Interviewer: Our starting design is an antibody Fv against a TcmI family type II polyketide cyclase from Actinomycetes.

The target: MHRTLIVAKMAPSETEAVAKIFADSDASDLPHLIGVRRRTLFRFHELYFHLVEADQDITPDLYKARSHPLYAEINTRLAEHIRPYDPAWREPKDAMAQPFYTWENDHA

The starting design: VH: EVKLVESGGGLGQPGGSLRLSCATSGFKFRVAMMNWARQPPGKALEWLGFIDSGVFFTTTEYSASVKGRFTISRDNSQGILYLQMNTLRAEDSATYYCARQNQNGFDYWGQGTSVTVSS VL: DVLMTQTPLSLPVSLGDQASISCRFSQSLPPSTIKRFLEWYLQKSGQSPKLLIYKASNRASGVPDRFSGSGSGTDFTLKISRVEAEDLGVYYCFQRAQYPFTFGGGTKLEIK

Co-folded model of the target and the binder:
Amino acid sequence: MHRTLIVAKMAPSETEAVAKIFADSDASDLPHLIGVRRRTLFRFHELYFHLVEADQDITPDLYKARSHPLYAEINTRLAEHIRPYDPAWREPKDAMAQPFYTWENDHA
Amino acid sequence: EVKLVESGGGLGQPGGSLRLSCATSGFKFRVAMMNWARQPPGKALEWLGFIDSGVFFTTTEYSASVKGRFTISRDNSQGILYLQMNTLRAEDSATYYCARQNQNGFDYWGQGTSVTVSS
Amino acid sequence: DVLMTQTPLSLPVSLGDQASISCRFSQSLPPSTIKRFLEWYLQKSGQSPKLLIYKASNRASGVPDRFSGSGSGTDFTLKISRVEAEDLGVYYCFQRAQYPFTFGGGTKLEIK
Repeated sequence: MHRTLIVAKMAPSETEAVAKIFADSDASDLPHLIGVRRRTLFRFHELYFHLVEADQDITPDLYKARSHPLYAEINTRLAEHIRPYDPAWREPKDAMAQPFYTWENDHA
Repeated sequence: EVKLVESGGGLGQPGGSLRLSCATSGFKFRVAMMNWARQPPGKALEWLGFIDSGVFFTTTEYSASVKGRFTISRDNSQGILYLQMNTLRAEDSATYYCARQNQNGFDYWGQGTSVTVSS
Repeated sequence: DVLMTQTPLSLPVSLGDQASISCRFSQSLPPSTIKRFLEWYLQKSGQSPKLLIYKASNRASGVPDRFSGSGSGTDFTLKISRVEAEDLGVYYCFQRAQYPFTFGGGTKLEIK
């Protein structure tokens, strides 16, 4: 299972709106085009965390999907609620956290 | 009140250039997806392209009829949408509309500006 | 490009008639994607287009309930149950499911 963690800013009052936006988008073909198996959204104060789990690195298919109308729709809707953590960020990779430690119990 | 007002139309020459503007008010322009469309006299509407607004970047898409000749841009601080029309052709003669897009479609349109390219 | 074929091109009616306008896609797209991005617009003489129906069947704000949209696959229909004088004009179907976005050729609703 490959994990991608996206970090951004979101006011605490925006959680319901953002969840609805993702629920609408996840009912479309977009998660299949990107290869999403599971999506989990977290809020901590004014921080937004978006964990995507997939069979492989989603980055290539995510960047390909940037030219699809379904992506344009959700990206535009999210722009009302989600802001870059750093105003200098210009592309999705800029918001992706880098893993620096992984442990897994192989006795399951 | 949402308002869209196109301007900059007029007479052009084949091979020449024109720049159209769409002044907006009454909504948060920075987070709106914007479109250009045109209608030649007595003919059907034609979509020309759009410019989006996203969390990290702005994307444009164009119809084949104008790709490489027309450029859509936006000034988010002034709330103005632009259409730069280069290499004009007689078939570019039309009324040009800007339109705001939301998830439900093009909910507001300007009144249009007329472009005539002499043959 | 997705070609949108509207029929009829001209639809003469008497006031109070039911009217039906068809829109057919040239290529198959996933059904949920087509319905999500299929719209109908009305353009009255001398005016800008106005959104009537979005997501194939939902009426835009202020659109009377005599307008209804339906369809599936590649075939979509706009119906007007009782035509009124304010309904006259040119109707366009429109798809935003695939770039480039495309309008149908238009259907002129006019008095007999």

How does it sit?

Designer: Mostly against a helical face. The structures and binding outcomes here are all computed, and none is measured. Numbering is sequential along each chain; binder residues carry VH or VL, and the rest are the target's.

In CDR-H2, VH Val55 lies against Leu78, Ala79 and Ile82, VH Phe56 against Pro84, Trp89 and Ala95, and VH Phe57 against Arg66, Tyr71 and Pro92. VL Tyr99 covers Ser67, His68 and Pro69. Each step modifies the best design so far, the parent sequence.

Interviewer: Say we make the replacements VH Val55Ile and VL Arg36Lys. Gain, loss, or no real change?

Designer: A predicted loss. The variant has no reliable pose. In the parent sequence, VH Val55 meets a hydrophobic patch and VL Arg36 forms a salt bridge with Glu73. Extra bulk or shorter reach could be responsible.

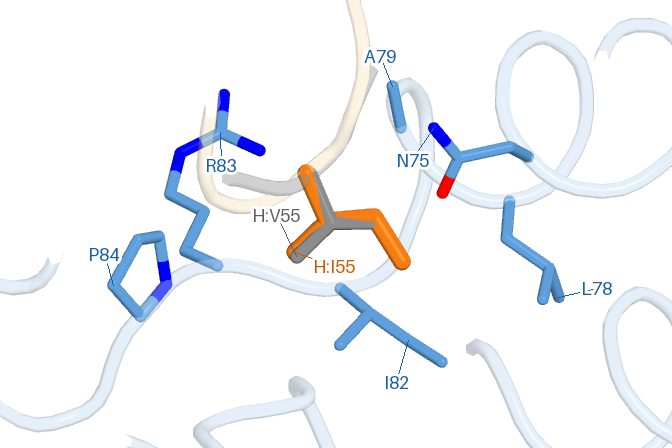
VH Val55Ile near Leu78, Ala79 and Ile82, with the old side chain gray, the new one orange and target residues blue. These views use one predicted model apiece and draw its polar contacts as dashes; the text counts only contacts that most of the models share.

Interviewer: Is VH Gly54Leu expected to keep, gain or lose binding?

Designer: Likely to lose a great deal. Glycine grazes Asn75 and Ala79; with leucine, the placement becomes uncertain. The loop may need glycine's small size or flexibility.

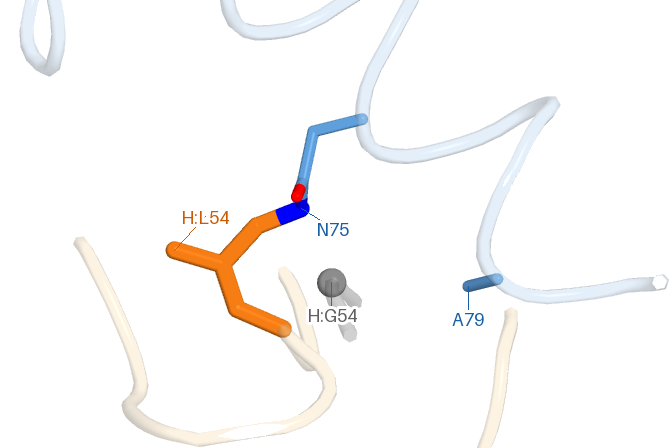
VH Gly54Leu near Asn75 and Ala79.

Interviewer: With VH Ser53His and VL Phe101Leu, does it still hold on as well?

Designer: No, far less well in the prediction. The serine brushes Thr76 and Ala79, and the phenylalanine rests on Pro69. With no dependable pose afterward, neither replacement can be singled out.

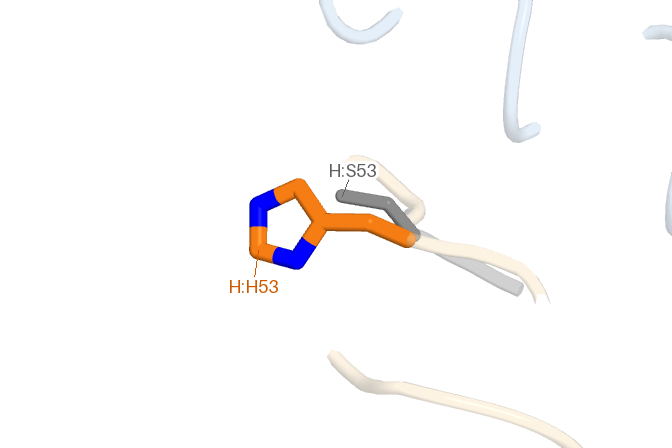
VH Ser53His, with no target residue near enough to draw.

Interviewer: Evaluate the effect of VL Tyr99His on affinity.

Designer: Predicted affinity decreases, and the docking becomes unclear. The smaller, more polar ring probably covers Ser67, His68 and Pro69 less well.

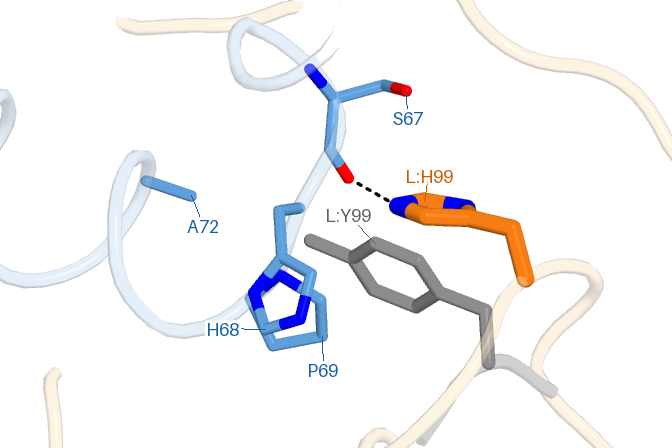
VL Tyr99His near Ser67, His68 and Pro69.

Interviewer: How is binding affected by VL Tyr99Ile?

Designer: Negatively, as modelled, again without a settled pose. Hydrophobicity alone seems no substitute for tyrosine's broad, flat ring against Pro69.

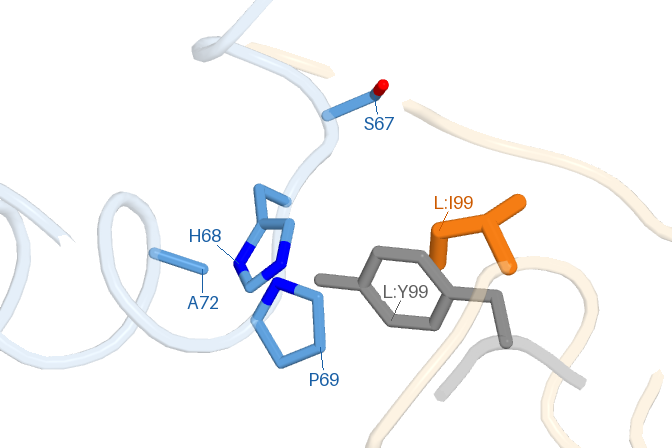
VL Tyr99Ile near Ser67, His68 and Pro69.

Interviewer: Is the binder improved by VH Gly54Glu with VL Phe101Lys?

Designer: It appears not; predicted binding worsens. VH Asp52 gains a hydrogen bond to Asn75, but neither new side chain stays in touch with the target. Losing the ring on Pro69 or the glycine could explain it.

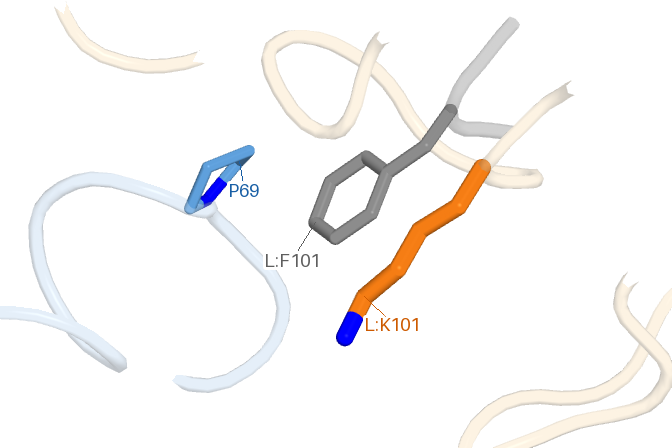
VL Phe101Lys near Pro69.

Interviewer: Say we introduce VH Phe57Leu. Gain or loss?

Designer: A computed loss, with no trustworthy pose. Leucine presumably gives up some of the ring's packing on Arg66, Tyr71 and Pro92 and offers nothing in exchange.

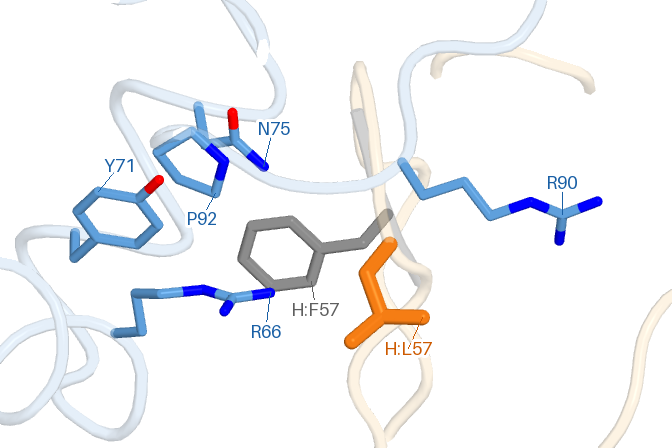
VH Phe57Leu near Arg66, Tyr71 and Pro92.

Interviewer: What is expected of VH Phe57Glu?

Designer: It is likely to gain binding. Glutamate forms a salt bridge with Arg66 and hydrogen bonds to Tyr71 and Asn75, while still lying against Tyr71. VH Phe56 adds contact with Asn75, Leu78 and Ala79, though VL Phe37 leaves Pro69. A carboxylate apparently satisfies polar groups that the ring could only cover. This becomes the parent sequence.

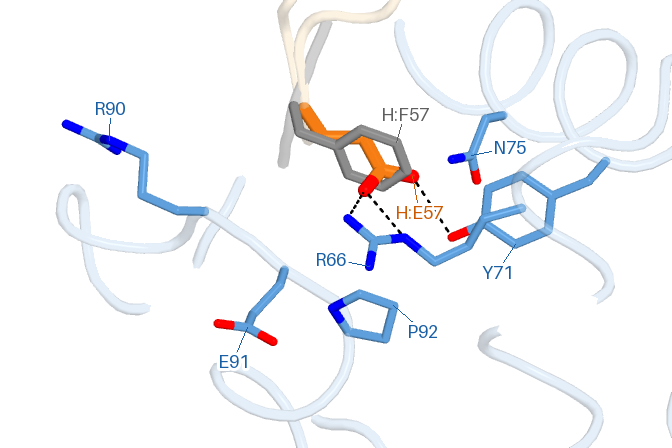
VH Phe57Glu near Arg66, Tyr71 and Asn75.

Interviewer: Does it hold on as well with VH Lys28Asp and VH Ser53Gly?

Designer: No, it is predicted to hold less well. Neither residue at VH 28 engages the target, and glycine drops the serine's faint contact with Ala79. VH Gln103 trades packing on Glu73 for a hydrogen bond to Arg77. These shifts give no clear explanation.

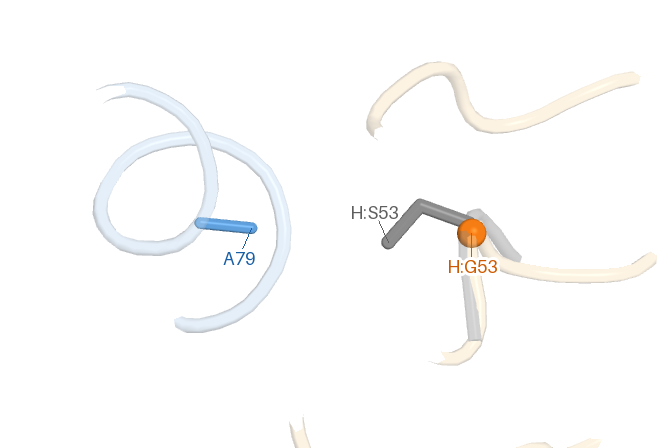
VH Ser53Gly near Ala79.

Interviewer: Evaluate VH Glu57Ile.

Designer: Computed affinity falls sharply, and no convincing pose remains. Isoleucine cannot make glutamate's salt bridge or hydrogen bonds, which supports the idea that this spot prefers an acid.

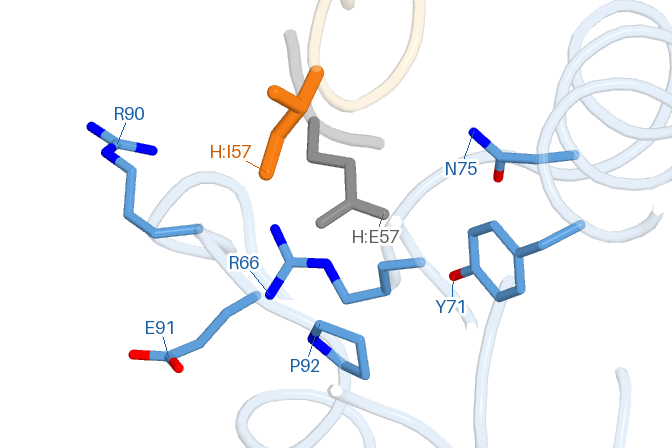
VH Glu57Ile near Arg66, Tyr71 and Asn75.

Interviewer: How do VH Ser53Gln and VL Phe37Leu affect binding?

Designer: Positively, in the prediction. Glutamine lightly reaches Asn75 and Thr76 as well as Ala79. Leucine keeps the ring's contact with Leu70 but leaves Glu73. VH Val55 gains a backbone hydrogen bond to Asn75 and packing on Leu78 and Ile82, while VH Phe56 leaves Asn75 and Leu78, and VH Val31 leaves Ala79. CDR-H2 seems to resettle, though the credit cannot be divided. Both replacements join the parent sequence.

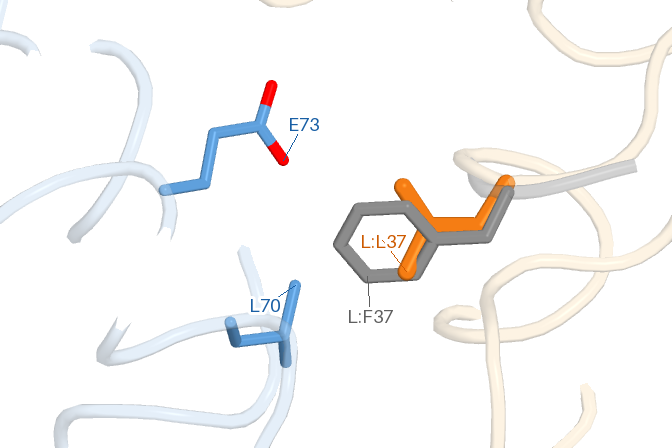
VL Phe37Leu near Leu70 and Glu73.

Interviewer: Is the binder improved by VL Thr33Tyr?

Designer: It appears not; modelled binding is much worse. Threonine hydrogen bonds to Asp29 and nestles against Leu70. The tyrosine variant cannot be placed reliably, perhaps because the ring is too large.

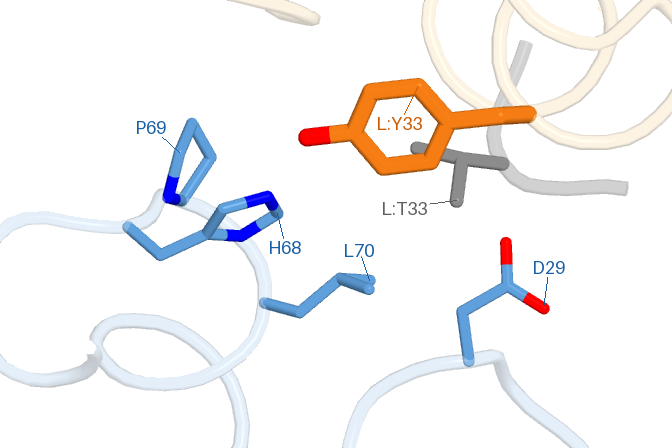
VL Thr33Tyr near Asp29 and Leu70.

Interviewer: Say we combine VH Val31Glu and VH Ala32Tyr. Gain or loss?

Designer: A large predicted loss. Glutamate touches Glu80 as valine does, but brings like charges together. Tyrosine, like alanine, only skims Thr76, and VH Glu57 loses its hydrogen bond to Asn75. Repulsion is plausible, though the added bulk may matter too.

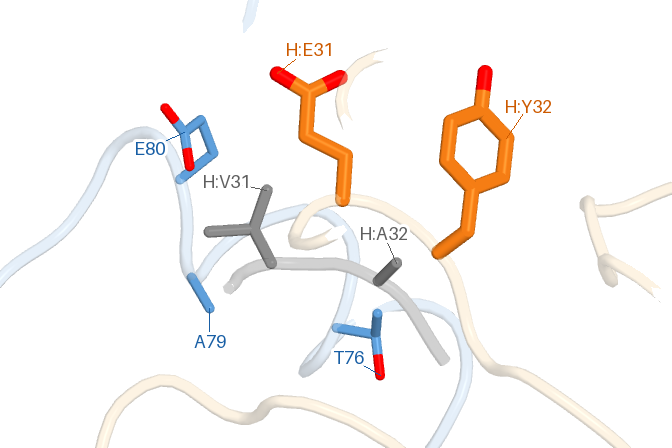
VH Val31Glu and VH Ala32Tyr near Thr76, Ala79 and Glu80.

Interviewer: Should VH Met33Arg with VL Thr33Ser keep, gain or lose binding?

Designer: It is expected to lose heavily. Methionine's packing on Ala72 and Thr76 gives way to glancing contact, and serine keeps the bond to Asp29 but loses Leu70. New hydrogen bonds, from VH Asp52 to Thr76 and VH Gln101 to Glu73, apparently fail to repay the lost packing.

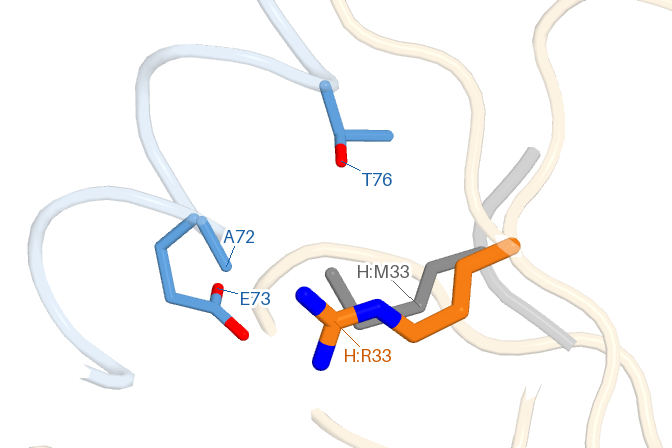
VH Met33Arg near Ala72, Glu73 and Thr76.

Interviewer: Does the VH Asp52Leu variant hold on as well?

Designer: Yes, and far better, as computed. Aspartate scarcely meets Ala72 and Thr76, whereas leucine sits against both. VH Gln53 gains a backbone hydrogen bond to Thr76 and VL Arg36 reaches Asp24, though VH Met33 leaves Ala72. The methyl groups of Ala72 and Thr76 probably suit a nonpolar neighbor better than a charge. This is the new parent sequence.

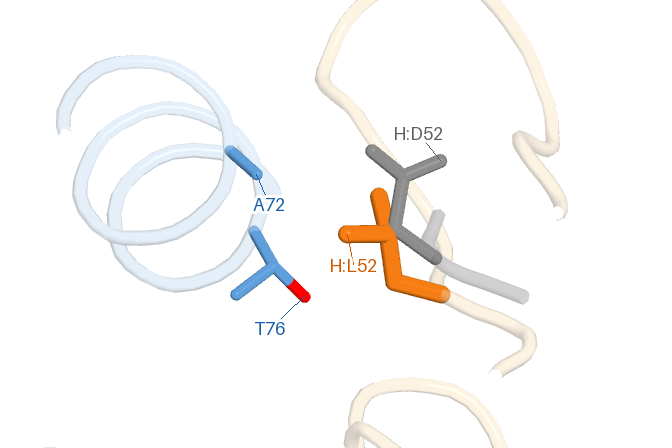
VH Asp52Leu near Ala72 and Thr76.

Interviewer: Evaluate VH Phe50Leu.

Designer: No discernible effect on predicted affinity. The ring's marginal contact with Ala72 disappears, as does packing of VL Arg36 on Asp24 and VL Tyr99 on His68. Those contacts seem dispensable here, and the parent sequence stays.

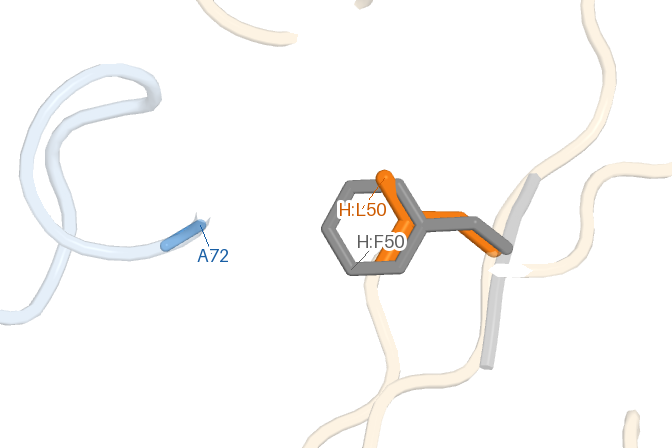
VH Phe50Leu near Ala72.

Interviewer: How is binding affected by VL Tyr99Lys?

Designer: Very negatively, in the model. Lysine hydrogen bonds to the Ser67 backbone but gives up tyrosine's packing, and VH Val55 slips off Ala79. As with histidine and isoleucine, the broad ring seems to be what is missing.

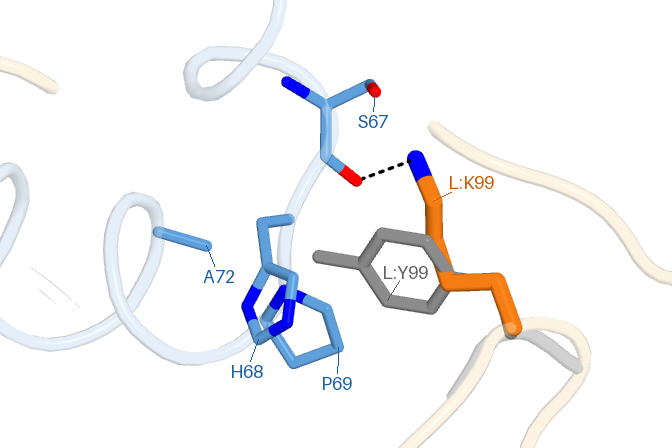
VL Tyr99Lys near Ser67, His68 and Pro69.

Interviewer: Is the binder improved by VL Leu37Ile?

Designer: It appears not; computed binding worsens. Leucine reaches Leu70, while isoleucine makes no lasting contact, perhaps because it branches closer to the backbone.

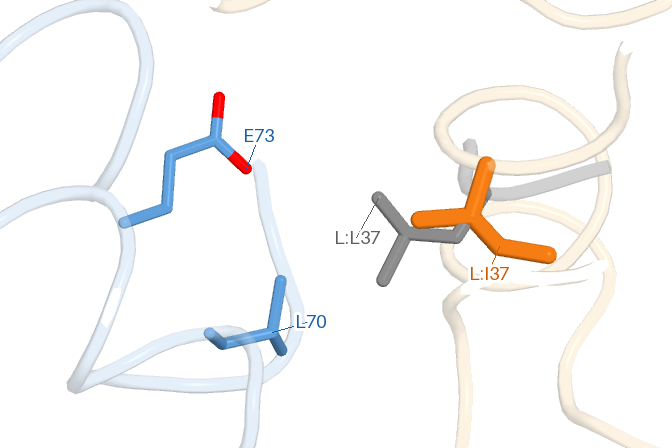
VL Leu37Ile near Leu70 and Glu73.

Interviewer: Which design is best overall?

Designer: The one carrying VH Asp52Leu, VH Ser53Gln, VH Phe57Glu and VL Phe37Leu. It is predicted to bind far better than the start, with a confidently modelled interface.

Its sequence: VH: EVKLVESGGGLGQPGGSLRLSCATSGFKFRVAMMNWARQPPGKALEWLGFILQGVFETTTEYSASVKGRFTISRDNSQGILYLQMNTLRAEDSATYYCARQNQNGFDYWGQGTSVTVSS VL: DVLMTQTPLSLPVSLGDQASISCRFSQSLPPSTIKRLLEWYLQKSGQSPKLLIYKASNRASGVPDRFSGSGSGTDFTLKISRVEAEDLGVYYCFQRAQYPFTFGGGTKLEIK

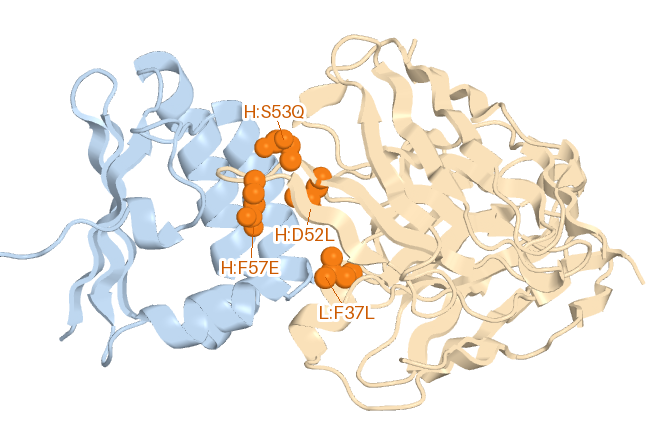
The final complex, with the target pale blue, the binder pale orange and the changed side chains as orange spheres.

Interviewer: What does this target want from a binder?

Designer: In CDR-H2, the predictions favor leucine at VH 52 against Ala72 and Thr76, and glutamate at VH 57 opposite Arg66. Between them, VH Gln53 and VH Val55 make backbone hydrogen bonds to Thr76 and Asn75, VH 54 stays glycine, and VH Val55 and VH Phe56 cover the nonpolar patches around Ile82 and Trp89.

On the light chain, they favor the rings of VL Tyr99 and VL Phe101 over Pro69, VL Leu37 against Leu70, and compact VL Thr33 bonding to Asp29. VL Arg36 ends up in a salt bridge with Asp24.

They discourage bulk at VH 54 or VL 33, aliphatic side chains at VH 57, and giving up VL Tyr99. Less certainly, since these replacements come paired with others, they argue against an acid at VH 31 beside Glu80 and arginine at VH 33.